A leucine in a loop, with an arginine just before it and helices nearby, marks the site studied here on a putative toxin from Nocardia farcinica. The binder was a 94-residue minibinder. All structures and outcomes below were predicted by a model, and none was tested experimentally.

Target sequence: MQAKESFVGDSGKRRIPDDIDHGQSRLIEVKNVREQRLTEQIADDLSYCEDRGYEFVLITDDNTIIHHSLQALIDQGRIKHVKMDLQS

Starting binder: MKNIDYSKLTPEQKERVAKRLVEMGVIKTVEEALTFVTDMAAQLAENPDFTEEEFAAKHPKSAEFMKKNGGDATFEDYVFAFKFLVFEVLKEDQ

The two are predicted to dock like this:
């Protein structure tokens, strides 16, 4: 059982991403939702990663609808979007 | 995001935010985006606790642009995209 690491985001809020792997320079968020928008949480995670040169990996269900503002960040290569079957 | 003083955005910073709104596909033209950025910065500097109706009453051109650009974007999506990009532009200028 891994302990999850937290940080205080640029919003001032404490964030607990699903994983921060300092050895791989990677932050992982898993979102099992019907639609994912560009939220304050995601903006905080992105800023954390870009300040440190980390890869931001966003994992969603295969059927999750990605809002166009978030898709723009994925298309720019700032967020790595990975689809998984999260319904199993 | 930090507390941002939107009244202190320079014309150059507003232009950068407007261009990025177009690049992200939030608003179709730079002219519309700059109008929206100007109106939203003024609204947030005056009163950050506003409704869509209050914004539309004070800034009818920007409200019209949001209606024309349609899709599944909500008013709250436009407000957050603006705030996100302002924060990025200000961070770059630090």
């Amino acid at each position: 059982m891994q302990a999850k690491e937290s940080f205080v985001g640029d919003s001032g809020k404490r964030r607990i991403p699903d994983d921060i792997d300092h050895g791989q320079s990677r932050l992982i968020e898993v979102k099992n939702v019907r639609e994912q928008r560009l939220t304050e949480q995601i903006a905080d995670d992105l800023s954390y990663c870009e300040d440190r040169g980390y890869e931001f990996v966003l994992i969603t269900d295969d059927n999750t609808i990605i809002h166009h503002s978030l898709q723009a960040l994925i298309d720019q290569g700032r967020i790595k979007h990975v689809k998984m079957d999260l319904q199993s | 995001m930090k507390n941002i003083d939107y009244s202190k955005l320079t014309p150059e910073q507003k232009e950068r935010v407007a261009k990025r709104l177009v690049e992200m596909g939030v608003i179709k033209t730079v002219e519309e985006a700059l109008t929206f950025v100007t109106d939203m910065a003024a609204q947030l500097a005056e009163n950050p606790d506003f409704t869509e109706e209050e914004f539309a009453a004070k800034h009818p051109k920007s409200a019209e642009f949001m209606k024309k650009n349609g899709g599944d974007a909500t008013f709250e999506d436009y407000v957050f995209a603006f705030k996100f990009l302002v924060f990025e532009v200000l961070k770059e200028d630090q």

That leucine, the target's L38, faced the binder's fifth helix, which supplied most of the starting interface. Each trial made one or more substitutions in the running best, and these were carried forward only if predicted binding improved.

Trial 1 made E88L in the fifth helix, where the glutamate formed a salt bridge with target R78 while lying near the like-charged target E50. Predicted binding was much weaker, and the variant could not be placed reliably on the target. The salt bridge was probably worth more than any relief from repulsion.

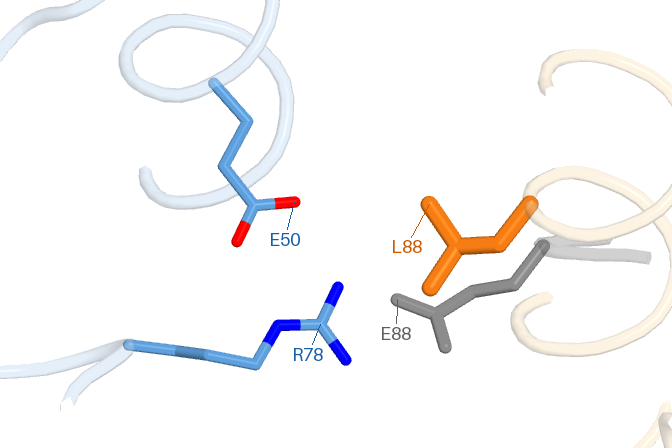
E88L beside target E50 and R78, with the old side chain gray, the new one orange and target residues blue. Each close-up shows one of several predicted models, with close polar atoms joined by dashes; the text follows the consensus of the predictions, so the two can differ.

Trial 2 combined M24F/A56L/F87Y. In the first helix, M24 rested against target S69 and A72; A56 had no lasting target contact; and F87, in the fifth helix, lay against target D10. The result was a predicted gain, making this the running best. F24 additionally reached target L73, while Y87 kept its packing and hydrogen-bonded to D10. Either the larger hydrophobic side chain or the new hydroxyl could have helped, but no substitution was tested alone.

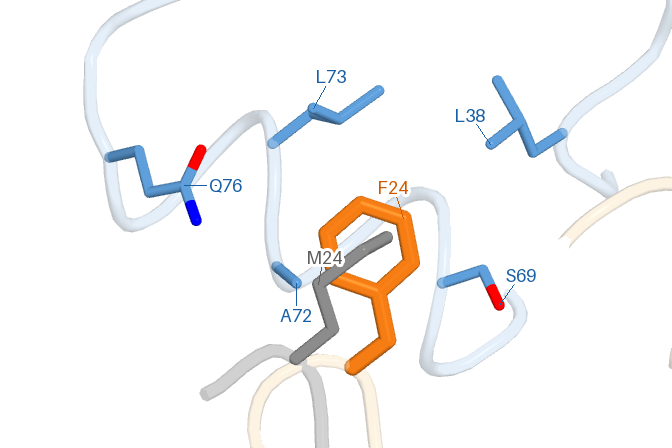
M24F with target L38, S69, A72, L73 and Q76.

Trial 3, E46D/G70P/D72K, changed a second-helix residue and two loop residues, none in steady contact with the target. Predicted binding was weaker. The replacements also stayed clear of the target, so the contacts offered no explanation.

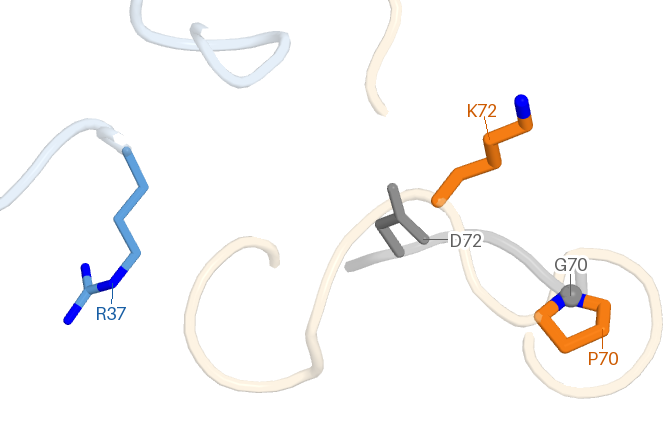
G70P/D72K with target R37.

In trial 4, K14L/E52K/D72K altered the first helix, third helix and loop, again at positions without lasting target contacts. This set was predicted to weaken binding. The binder's K72 just grazed target H67, too little to account for the loss.

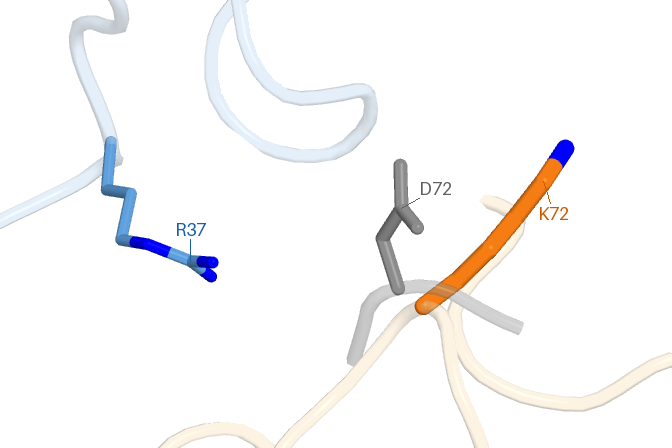
D72K with target R37.

Trial 5 introduced A81D in the fifth helix, where the alanine had made no consistent contact. Predicted binding became much stronger, and D81 joined the running best. The aspartate hydrogen-bonded to target S69. Elsewhere, binder F24 gained packing against target L38, while binder D77 stopped packing against target R37 but still paired with its charge. S69 sits near the start of a target helix, generally a favorable place for a carboxylate, so the new bond plausibly anchored the binder there.

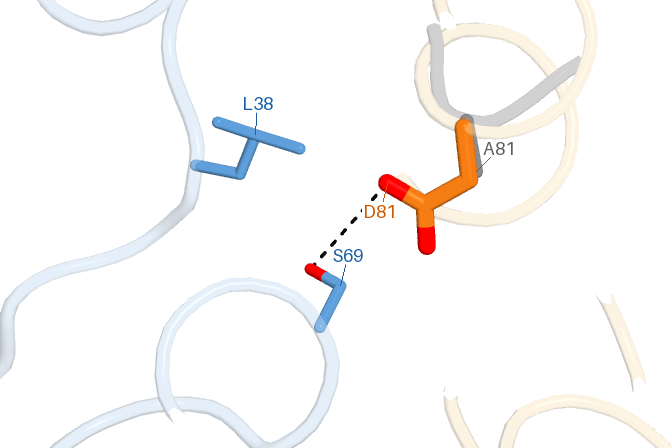
A81D with target L38 and S69.

Trial 6 made S62T at a fourth-helix position that did not engage the target. Predicted binding was essentially unchanged. The threonine found no partner either, and binder D77 lost its hydrogen bond and packing with target H67, suggesting that these were dispensable.

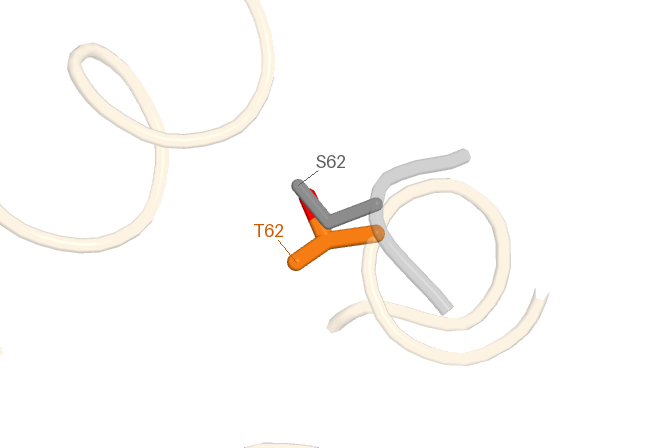
S62T, with no target residue close enough to draw.

Trial 7, D72G, removed a loop side chain that by now brushed target H67 and H68. There was neither a predicted gain nor a loss. Glycine kept the same faint contact, so the aspartate seemed to contribute little.

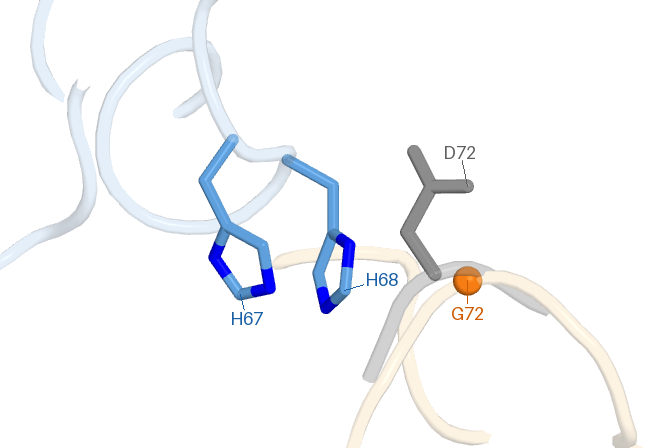
D72G with target H67 and H68.

In trial 8, F80V replaced a fifth-helix ring lying across target L38, T39 and E40. A large predicted loss followed. Valine still met L38 and T39 but no longer reached E40. Other contacts shifted too: binder F84 gained target L46, for example, but binder F24 lost target L38 and binder K91 lost its salt bridge to target D10. The short, branched side chain probably covered too little surface to seat the helix as before.

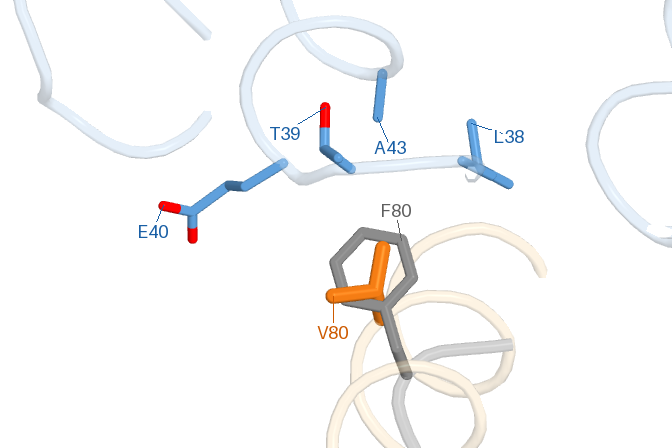
F80V with target L38, T39, E40 and A43.

Trial 9 made F84M one helical turn along, where the ring nestled among target L38, A43 and L73. This was predicted to weaken binding sharply, and no dependable arrangement of the complex emerged. Methionine is also hydrophobic, so this patch appeared to need the bulk and rigid shape of the ring as well.

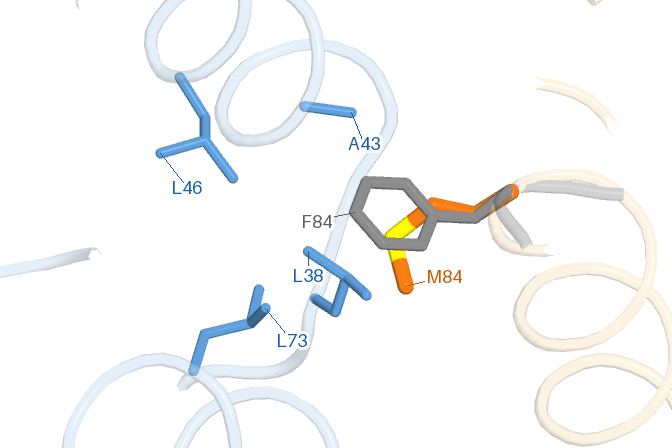
F84M laid onto the earlier design's pose, with target L38, A43, L46 and L73.

Trial 10, D72E, lengthened the loop aspartate that skimmed target H67 and H68. Predicted binding stayed level. Glutamate touched the histidines just as lightly, its extra reach apparently finding nothing useful.

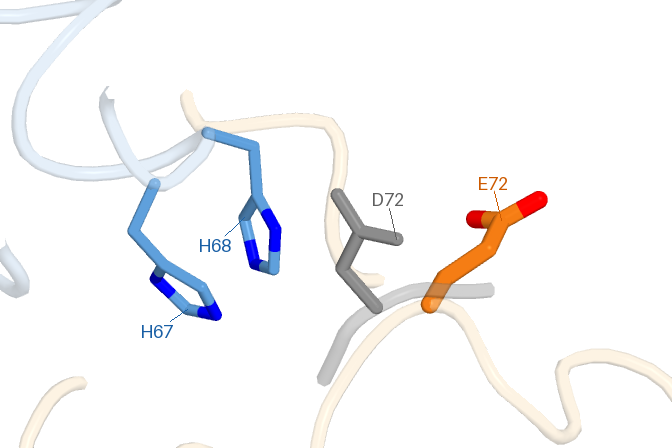
D72E with target H67 and H68.

Trial 11 combined L44K/E52K/D72K. Binder L44 and E52, in the second and third helices, had no steady target partners, and D72 lightly touched target H67 and H68. Predicted binding was about the same. Of the new lysines, only K72 brushed the target, at the same histidines. Binder M1 gained a backbone hydrogen bond with target D10, and binder F84 reached target L46, without evident benefit. Since D72K was tolerated here, it could not simply be blamed for the losses in trials 3 and 4.

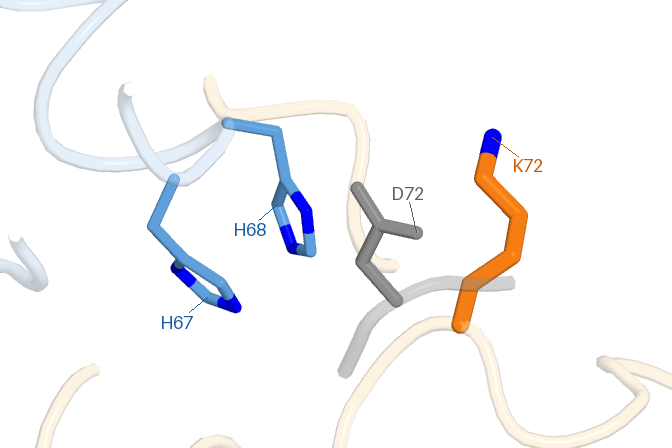
D72K with target H67 and H68.

Trial 12 made F24I/Y87K/K91H. F24 had lain against target L38, S69, A72 and L73, and Y87 had packed and hydrogen-bonded with target D10. K91, in the fifth helix, had formed salt bridges with target D10 and D51 and a hydrogen bond with target S47. Predicted binding was far weaker. I24 retained only S69 and A72, and neither K87 nor H91 held a steady contact. Reduced hydrophobic coverage and lost polar bonds were both plausible causes, though their shares could not be separated.

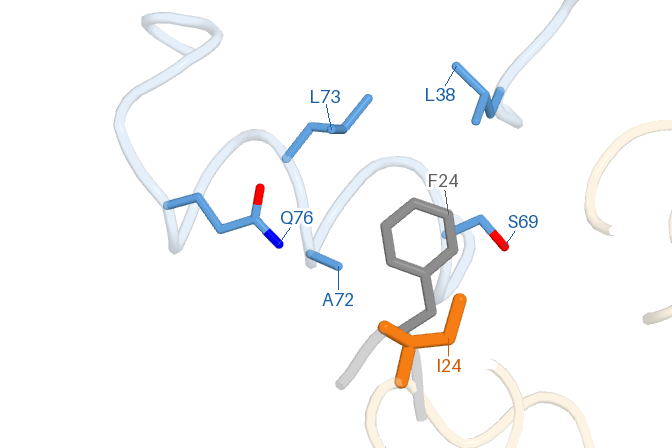
F24I with target L38, S69, A72, L73 and Q76.

Trial 13 brought K2L/G25H/D77Q. The loop residues K2 and G25 grazed target S11 and H68, respectively, while D77 in the fifth helix had a salt bridge with target R37 and hydrogen-bonded and packed with target H67. The prediction hardly moved. L2 settled against S11, H25 remained marginal, and Q77 hydrogen-bonded to R37 while lying against both R37 and H67. A neutral polar group seemed able to stand in for the charge, unless the accompanying substitutions masked a cost.

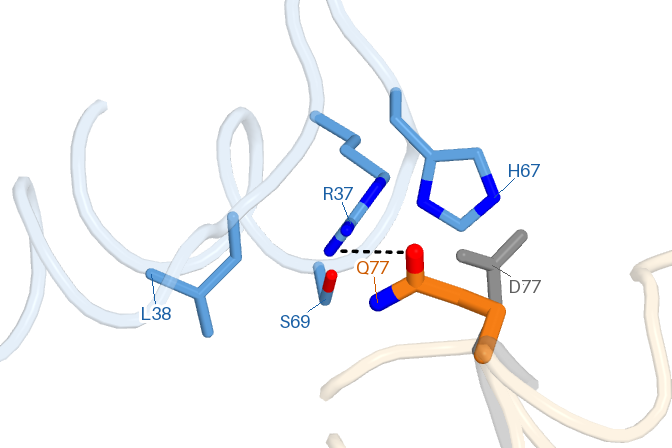
D77Q with target R37, L38, H67 and S69.

Trial 14, F24Y/F80H/D81E, changed the ring against target L38, S69, A72 and L73, the ring across target L38 to E40, and the aspartate bonded to S69. The predicted loss was large, with no trustworthy placement from which to read new contacts. More polar rings may have suited the surface around L38 poorly, or glutamate may have been too long for the serine bond.

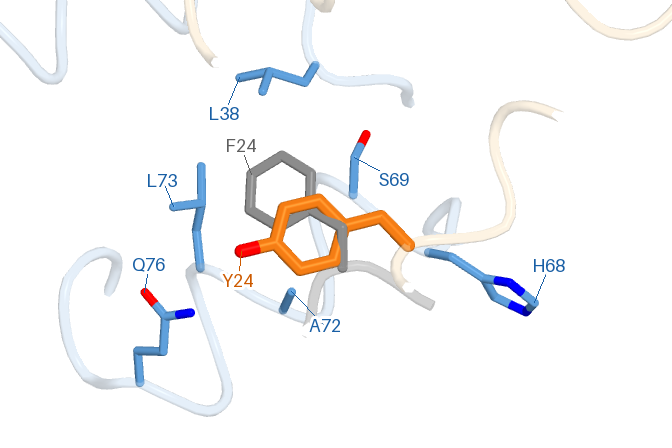
F24Y with target L38, H68, S69, A72, L73 and Q76.

In trial 15, K91E reversed the charge of the lysine that engaged target D10, S47 and D51. Predicted binding weakened. Glutamate held none of these contacts, as would be expected of a negative side chain facing aspartates.

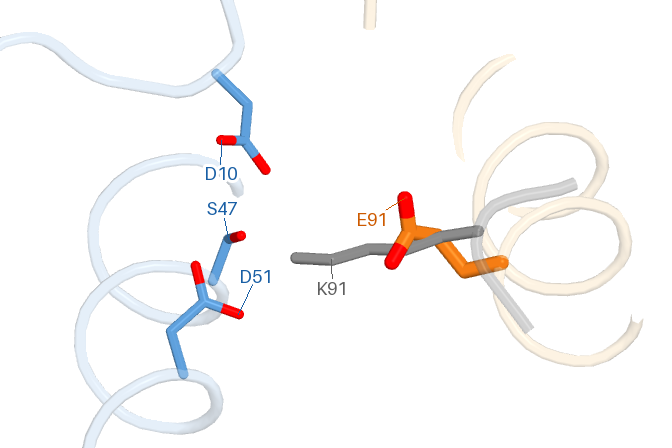
K91E with target D10, S47 and D51.

Trial 16 combined A73L/F80W/F84L. Binder A73, in a loop, skimmed target H67 and H68; F80 covered target L38, T39 and E40; and F84 met target L38, A43 and L73. Binding was predicted to be much weaker, and the binder's position became uncertain. Tryptophan may have been too bulky at 80, or leucine too small at 84. The latter would agree with F84M, but this trial isolated neither.

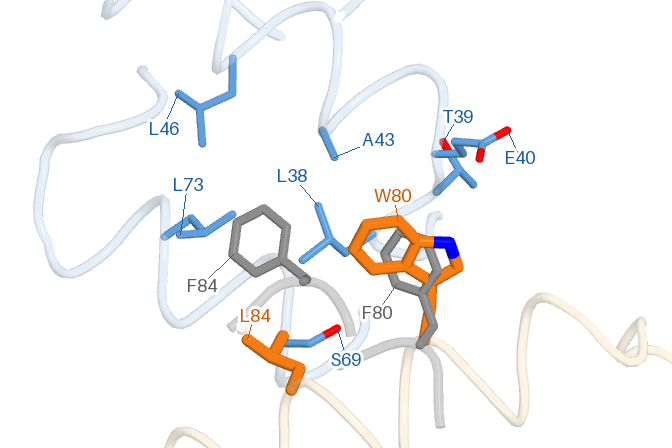
F80W/F84L with target L38, T39, E40, A43, L46, S69 and L73.

Trial 17 made N47D at a binder loop position with no regular target contact. It left predicted binding much as it was. The aspartate did not engage the target either, so its charge presumably had little to act on.

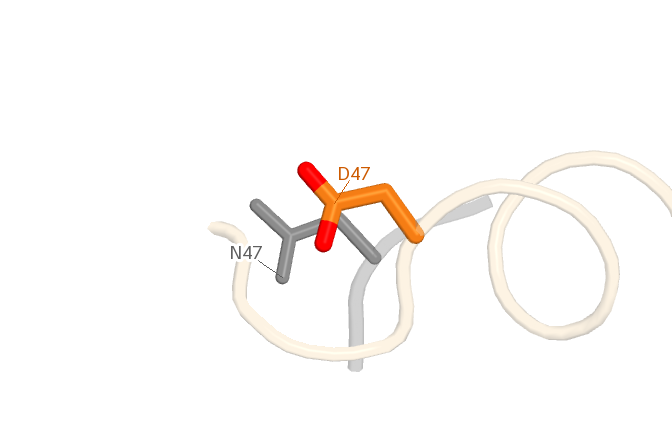
N47D, with no target residue close enough to draw.

Trial 18, E23D, shortened a first-helix glutamate that lightly touched target A72 and Q76. No appreciable change in binding was predicted. Aspartate brushed only A72, suggesting that the touch on Q76 had mattered little.

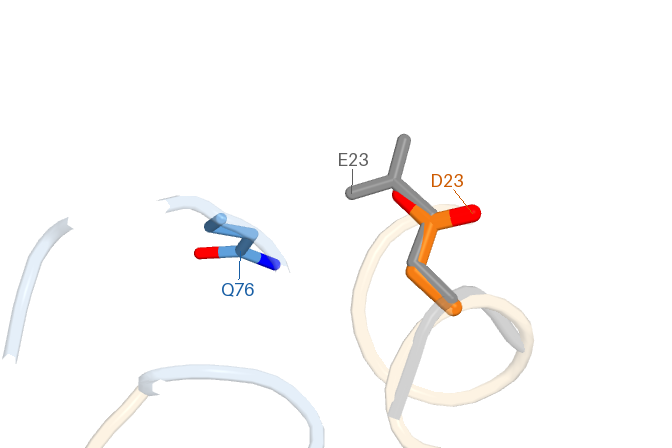
E23D with target Q76.

The best design overall came from trial 5 and carried M24F/A56L/A81D/F87Y. Its predicted binding was much stronger than that of the starting binder, and its interface was modelled with confidence.

Final binder: MKNIDYSKLTPEQKERVAKRLVEFGVIKTVEEALTFVTDMAAQLAENPDFTEEEFLAKHPKSAEFMKKNGGDATFEDYVFDFKFLVYEVLKEDQ

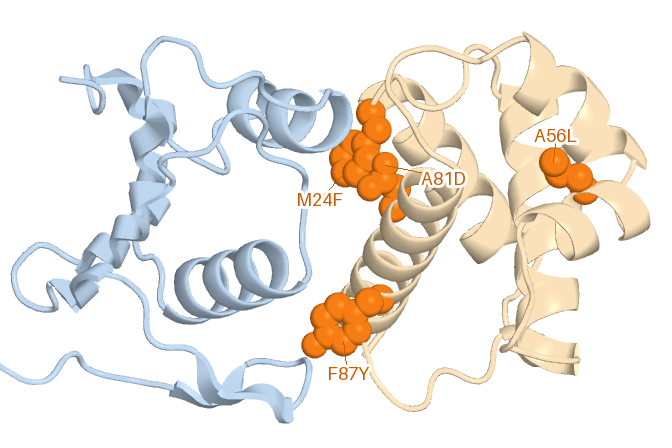
The whole final complex, with the target pale blue, the binder pale orange and side chains that differ from the start as orange spheres.

For this target, the predictions favor phenylalanines at binder positions 24, 80 and 84, gathered around target L38 and its neighbors. Single substitutions support the rings at 80 and 84, whereas the case for 24 rests on combined changes. Around this core they favor matched polar groups: aspartate at 81 for target S69, glutamate at 88 for target R78, and lysine at 91 for target D10, S47 and D51. Tyrosine at 87, facing target D10, probably helps too, while position 77 appears to accept aspartate or glutamine beside target R37. Varying binder loop position 72 offered no predicted gain. The changes to avoid are giving up the ring at 80 or 84, replacing the acid at 88 with a hydrophobic residue, and putting a negative charge at 91.